# A nanobody against an mRNA interferase

The target is an mRNA interferase, an RNA-cleaving enzyme, from the Bacteroidota/Chlorobiota group. The site spans its N-terminal strand, a short helix and strand near its C-terminus, and neighbouring loops.

Target sequence: MKSKTIEIKQGDICLVDFNPTLSDEIKKIRPAIIINGDFAIGLDLKIVAPITTWKNDFEKIWWLYKLVPNKQNGLNVKSAVNCYQIRCISIERIVRKLGNESKELEEIIATAQNCIEIV

Starting nanobody: QVQLQESGGGLVQPGGSLRLSCAASGLPPGYYVMSWYRQAPGKERELVATTRLSRPSTQYADSVKGRFTISRDNAKNTVSLQMNSLKPEDTAVYYCNLLNLRGSLITEYWGQGTQVTVSS

Computed backbone of the complex, before any changes:
Amino acid sequence: MKSKTIEIKQGDICLVDFNPTLSDEIKKIRPAIIINGDFAIGLDLKIVAPITTWKNDFEKIWWLYKLVPNKQNGLNVKSAVNCYQIRCISIERIVRKLGNESKELEEIIATAQNCIEIV
Amino acid sequence: QVQLQESGGGLVQPGGSLRLSCAASGLPPGYYVMSWYRQAPGKERELVATTRLSRPSTQYADSVKGRFTISRDNAKNTVSLQMNSLKPEDTAVYYCNLLNLRGSLITEYWGQGTQVTVSS
Repeated sequence: MKSKTIEIKQGDICLVDFNPTLSDEIKKIRPAIIINGDFAIGLDLKIVAPITTWKNDFEKIWWLYKLVPNKQNGLNVKSAVNCYQIRCISIERIVRKLGNESKELEEIIATAQNCIEIV
Repeated sequence: QVQLQESGGGLVQPGGSLRLSCAASGLPPGYYVMSWYRQAPGKERELVATTRLSRPSTQYADSVKGRFTISRDNAKNTVSLQMNSLKPEDTAVYYCNLLNLRGSLITEYWGQGTQVTVSS
């Protein structure tokens, strides 16, 4: 039996089942970027920002970070990282890894940090 | 040792049905996602259907949506793919795929494959 083991790391984009949810919470099975640091390898929890399809109206919304699809990140369409709806999830919700977004990771993290900055 | 055994492939006429089965054994601790992939001659392997084993949550390729149904059998570690309204385009080797998720680790296992042929 052939097997392959990989490690989920900060910046990885995974397909995640966000159901069930309530009200305006992000729904469906959709991509999400792993944003937690890689310091608790045995922990069955990840902090993610969900990813949705880009809409032109999102240009005005500073916490929706634009991502262009490419082979490395595994996205198929122009997308938005929703840095406001960051969520701690059980790894049980992960369906598969799609790719990695290392190029924009620092800016995505900074955007998420701004969502919780003391003002 | 993780073992995946596919069964249920065969020859069927267009419009017919088949039910594939994948039995998993030797599973270490963790969460599991089981998927069916298929590969036609000369083509890349493609995802067909996927489900989580612990809490079923299904996803399908657009080309099979409404015709194929992935489900968990009464046996804890077995999933099935009910394939209805089969078309010649569905002809492929169908592979069972298992992901074990534990902490930050994903381990992927593949079955041997089972042939599905849809032909007049």

Nothing here is measured: structures and outcomes alike are predictions. Numbering runs sequentially along each chain rather than by an antibody scheme, and every mutation is in the nanobody.

At the start, CDR3 pairs backbone to backbone with target Lys4, Ile6 and Ile8. CDR2 faces target Asp17 and Glu92, while CDR1 rests against target Ile91, Glu92 and Val95.

## The CDR2 and CDR3 contact patches

What happens with Arg52 to Met, Ser104 to Asn and Ile106 to Gln? Computed binding goes up. Position 52 gives up a salt bridge to target Asp17 and a hydrogen bond to target Glu92, and instead packs against target Arg93 and Val95. The binder's Arg55 takes over the bridge. Asn104 keeps the backbone pairing with target Ile8 but loses serine's bonds to target Ile41 and Lys46. Gln106 retains isoleucine's contacts, and its amide reaches the backbone of target Lys97. The credit cannot be divided, and all three mutations pass into the current lead.

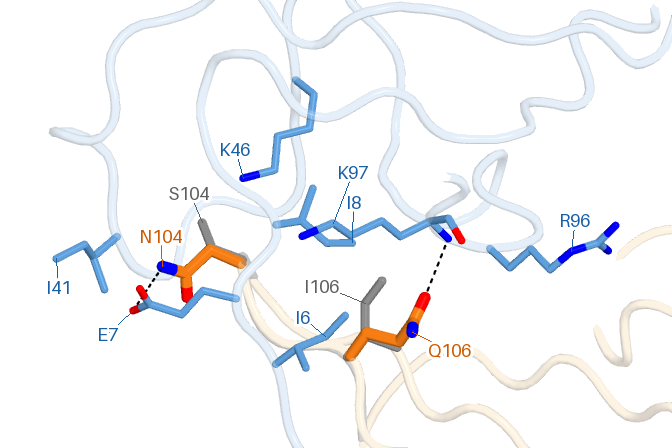
Ser104 to Asn and Ile106 to Gln near target Ile6, Ile8 and Lys97, with old side chains gray, new ones orange and target residues blue. The close-ups each come from a single predicted structure, whose polar contacts are dashed; the text counts only contacts that most of the models share.

How about Ser54 to Gly, Arg55 to Tyr and Gly103 to Asp? Computed binding drops sharply, and no reliable pose emerges. Glycine lacks the hydroxyl that bonds to target Glu92, tyrosine cannot form the salt bridge to target Asp17, and Asp103 would bring negative charge beside target Asp44. Any of these could be responsible.

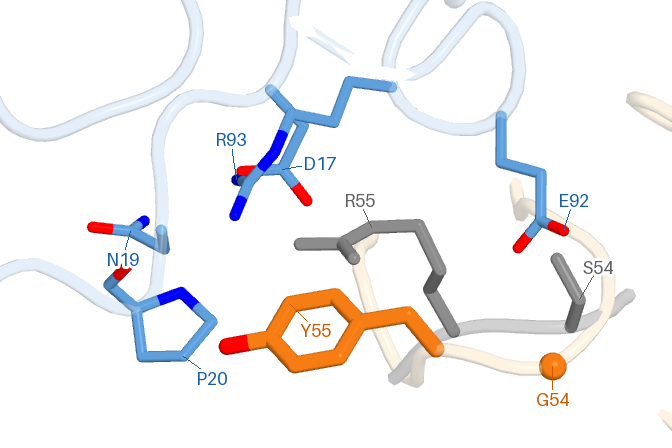
Arg55 to Tyr and Ser54 to Gly, with target Asp17, Asn19 and Glu92.

What do Ser54 to Phe, Arg102 to Leu and Thr107 to Leu do? The set is predicted to be very harmful, leaving the nanobody's placement uncertain. Arg102 only grazes the target, but Ser54 and Thr107 hydrogen-bond to target Glu92 and Thr5, which hydrophobic replacements cannot do.

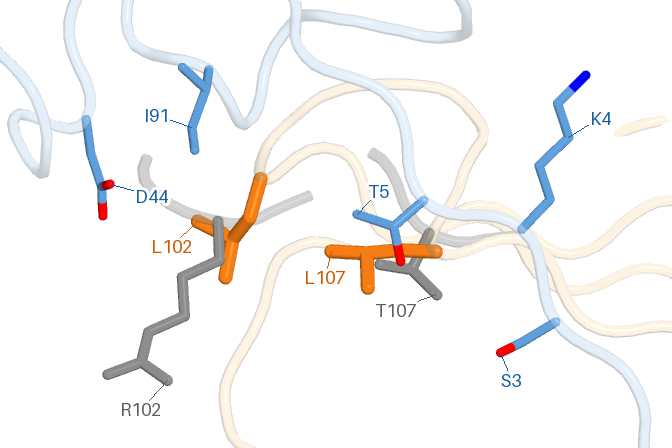
Thr107 to Leu and Arg102 to Leu, laid onto the earlier pose, near target Thr5, Asp44 and Ile91.

## Along CDR3

How does Leu99 to Phe fare alone? Computed binding falls steeply, with no convincing model of the complex. Leu99, early in CDR3, lies against target Arg96, and a rigid ring probably needs more room than this spot offers.

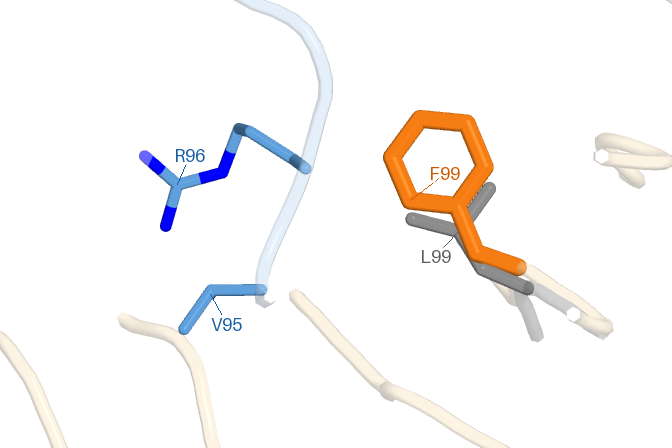
Leu99 to Phe beside target Val95 and Arg96.

And Asn104 to His, Thr107 to Asn and Glu108 to Asp? Together they are predicted to be strongly harmful, and the pose becomes unreliable. All lie along the target's N-terminal strand: the backbones of 104 and 108 pair with its Ile8 and Lys4, and Thr107 bonds to its Thr5. The pairing may be disturbed, though no single mutation can be blamed.

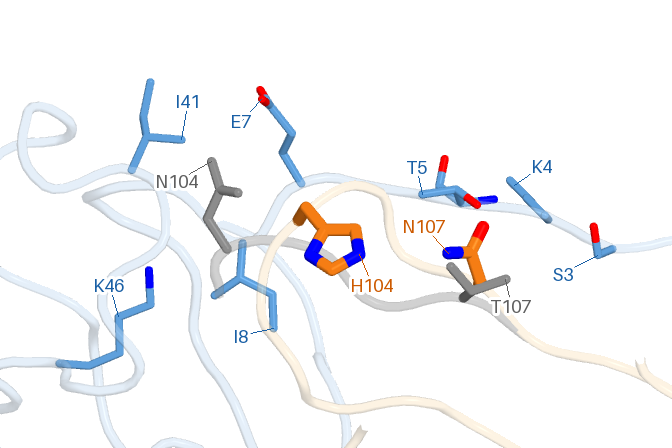
Asn104 to His and Thr107 to Asn, overlaid on the earlier pose, along target Thr5, Glu7 and Ile8.

What does Gly103 to Arg do? It is predicted to be harmless, with binding about level. The backbone bond to target Asp44 survives, and the new side chain rests on target Gly42, while the binder's Arg55 slips off target Arg93. There seems to be room for a long side chain, but the current lead keeps glycine.

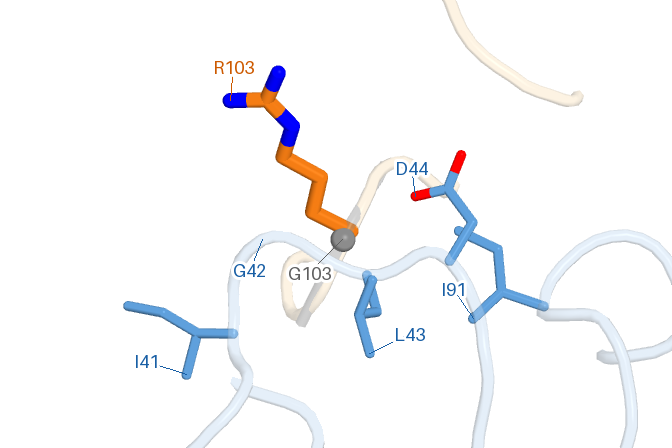
Gly103 to Arg near target Gly42 and Asp44.

## Across the three loops

Where do Met52 to Phe, Ser54 to Ala, Gln106 to Glu and Thr107 to Ser take us? Computed binding goes far down, without a dependable pose. Phe52 may crowd target Arg93 and Val95, and Ala54 cannot hydrogen-bond to target Glu92. Glu106 lacks the amide hydrogens that probably serve the bond to target Lys97, whereas Ser107 at least keeps a hydroxyl for target Thr5.

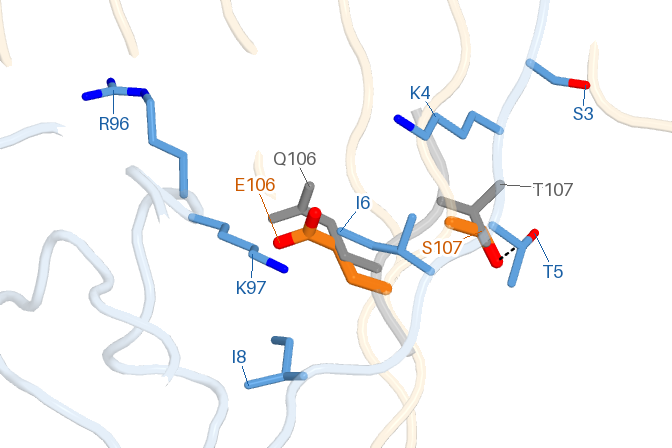
Gln106 to Glu and Thr107 to Ser, with target Thr5, Ile6 and Lys97.

What comes of Tyr32 to Asn, Leu99 to Val, Gly103 to Arg and Glu108 to Asp? The combination is predicted to be helpful. Val99 still touches target Arg96, which now also forms a salt bridge with Asp108 and packs against Gln106. Asp108 keeps its backbone pairing with target Lys4. Position 32 makes no lasting contact before or after, and Arg103 merely brushes the target. Since Arg103 alone changes little, the closer fit around target Arg96 is a plausible explanation. This variant becomes the current lead.

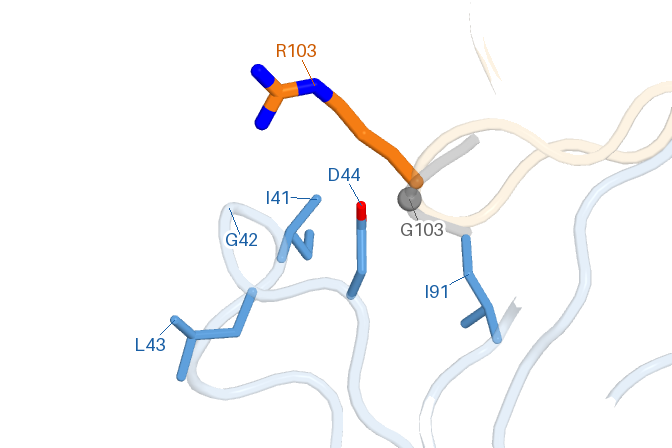
Gly103 to Arg, with target Gly42, Asp44 and Ile91.

What about Leu101 to Ser, Arg102 to Gln, Asn104 to Leu and Tyr109 to Arg? Computed binding goes down heavily, and the nanobody finds no trustworthy position. Serine gives up hydrophobic bulk against target Ile94, and leucine cannot make the hydrogen bond that Asn104 now forms with target Glu7. The ring resting on target Ser3 also disappears, while Arg102 has little contact to lose.

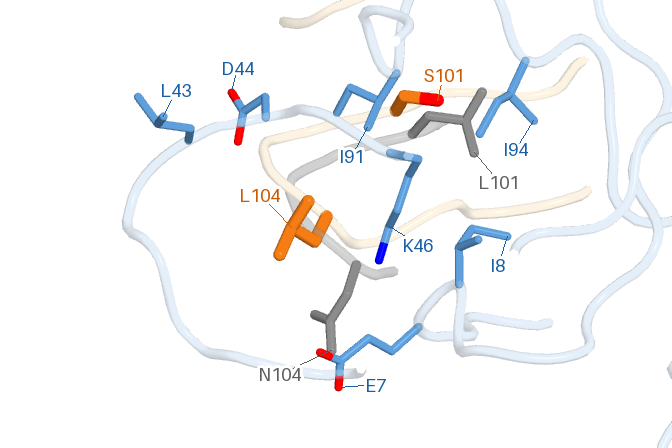
Asn104 to Leu and Leu101 to Ser near target Glu7, Ile8 and Ile94.

How do Thr58 to Pro, Arg102 to Lys and Asp108 to Ile perform? They are predicted to be very harmful, with no settled pose. The first two positions hardly meet the target, although proline could distort the CDR2 backbone. The clearest chemical loss is Asp108's salt bridge to target Arg96.

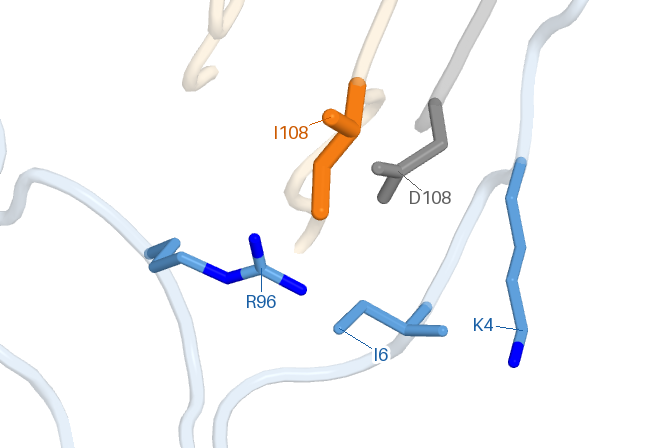
Asp108 to Ile beside target Lys4, Ile6 and Arg96.

What follows from Val33 to Tyr? Computed binding declines sharply. This CDR1 position stays on target Val95 and even gains a hydrogen bond to the backbone of target Glu92. However, Met52 loses its packing on target Arg93 and Val95, and Ser54 its packing on target Glu92. The larger ring appears to push CDR2 away.

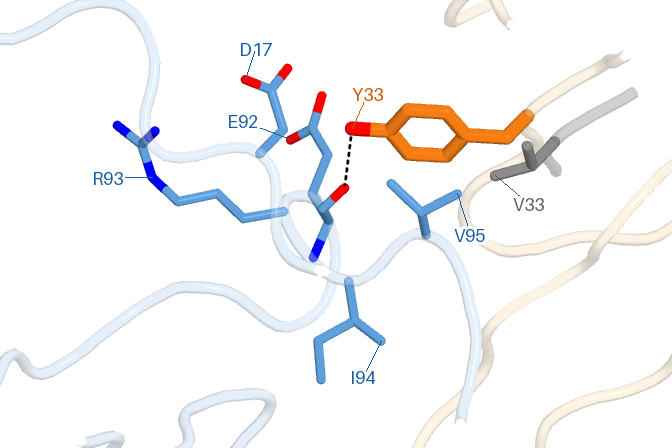
Val33 to Tyr, with target Glu92, Arg93 and Val95.

## CDR3 and its CDR2 neighbours

What is the effect of Asn104 to Arg? It is predicted to be strongly harmful. Arginine keeps the backbone pairing with target Ile8 and forms salt bridges with target Glu7 and Asp38, while Ser54 loses its packing on target Glu92. These contacts do not explain so large a fall, a reminder that added salt bridges guarantee nothing.

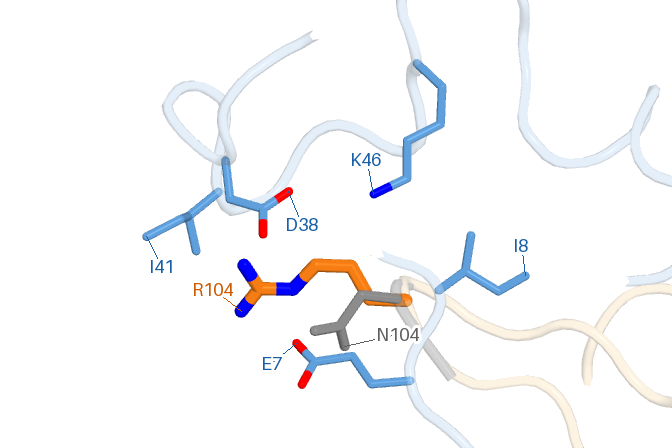
Asn104 to Arg near target Glu7, Ile8 and Asp38.

And Ser54 to Arg, Ser57 to Ala and Val99 to Leu? Computed binding goes down. The serines' hydrogen bonds to target Glu92 and Asp17 both vanish. Leu99 still meets target Arg96, but Gln106 and Asp108 lose their hold on it. This suggests that valine leaves its neighbours more room, although the lost hydroxyls could also account for the decline.

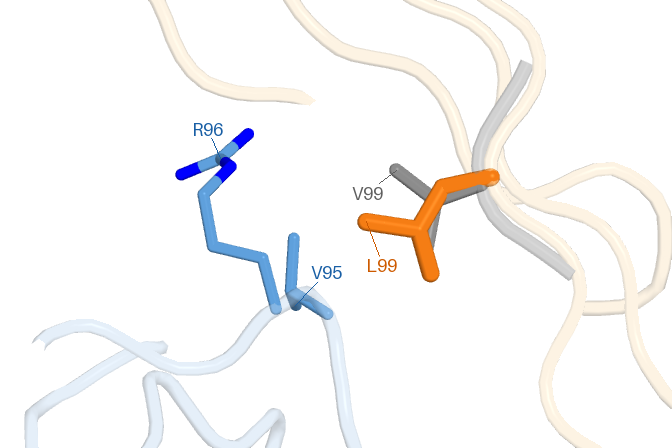
Val99 to Leu next to target Val95 and Arg96.

What happens with Arg55 to Lys, Asn104 to Trp and Gln106 to Arg? Computed binding plunges, and the arrangement of the complex is uncertain. Lysine keeps the charge but may not span target Asp17 and Asn19 as arginine does. Tryptophan adds considerable bulk by target Glu7, and Arg106 would bring positive charge close to target Arg96.

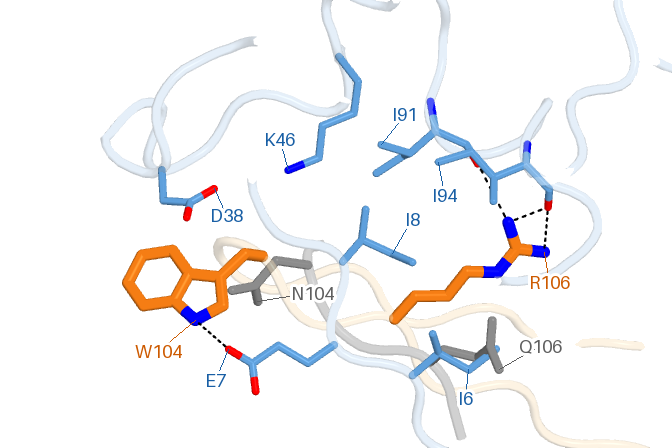
Gln106 to Arg and Asn104 to Trp, with target Ile6, Glu7 and Ile8.

How does Val99 to Trp turn out? This mutation is predicted to be severely harmful, yielding no credible pose. Valine, leucine and both aromatic replacements tell a consistent story: space against target Arg96 seems limited.

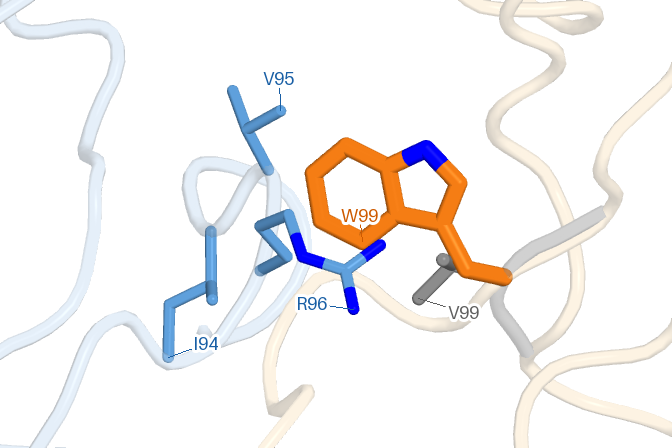
Val99 to Trp, placed on the earlier pose, near target Ile94, Val95 and Arg96.

What does Leu101 to Ile bring? Computed binding goes up. Leucine packs against target Ile94, whereas isoleucine, equal in size but branched nearer the backbone, also reaches target Ile91. Met52 gains contact with target Asp17, and Arg55 returns to target Arg93. Shape is the likely reason, and the mutation is kept.

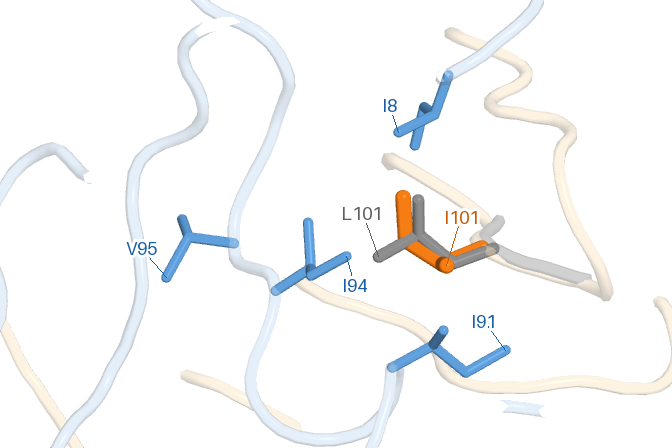
Leu101 to Ile among target Ile8, Ile91 and Ile94.

## The whole interface

That last variant is the best overall, with a confidently modelled interface and computed binding far above the start. In it, Arg103 also forms a salt bridge with target Asp44.

Final nanobody: QVQLQESGGGLVQPGGSLRLSCAASGLPPGYNVMSWYRQAPGKERELVATTMLSRPSTQYADSVKGRFTISRDNAKNTVSLQMNSLKPEDTAVYYCNLVNIRRNLQTDYWGQGTQVTVSS

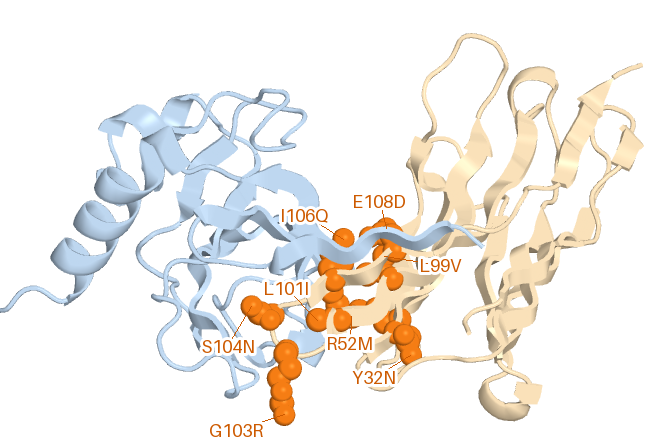
The final complex, with the target pale blue, the nanobody pale orange and side chains that differ from the start as orange spheres.

So what does this target want? The predictions favor a CDR3 whose positions 104, 106 and 108 pair with its N-terminal strand. Asn104, Gln106 and Thr107 add side-chain hydrogen bonds, and Asp108 supplies a negative charge for target Arg96. Compact aliphatic residues suit the packing sites: Val33 on target Val95, Val99 on target Arg96, and Ile101 on target Ile91 and Ile94.

In CDR2, the favored designs pair a flexible Met52 with Arg55 and Ser57 toward target Asp17, and Ser54 toward target Glu92, though none of these is tested alone. Position 103 accepts glycine or arginine. The predictions argue most directly against aromatic rings at 33 and 99 and arginine at 104, and more tentatively against removing the hydrogen-bonding groups at 54, 57 and 107.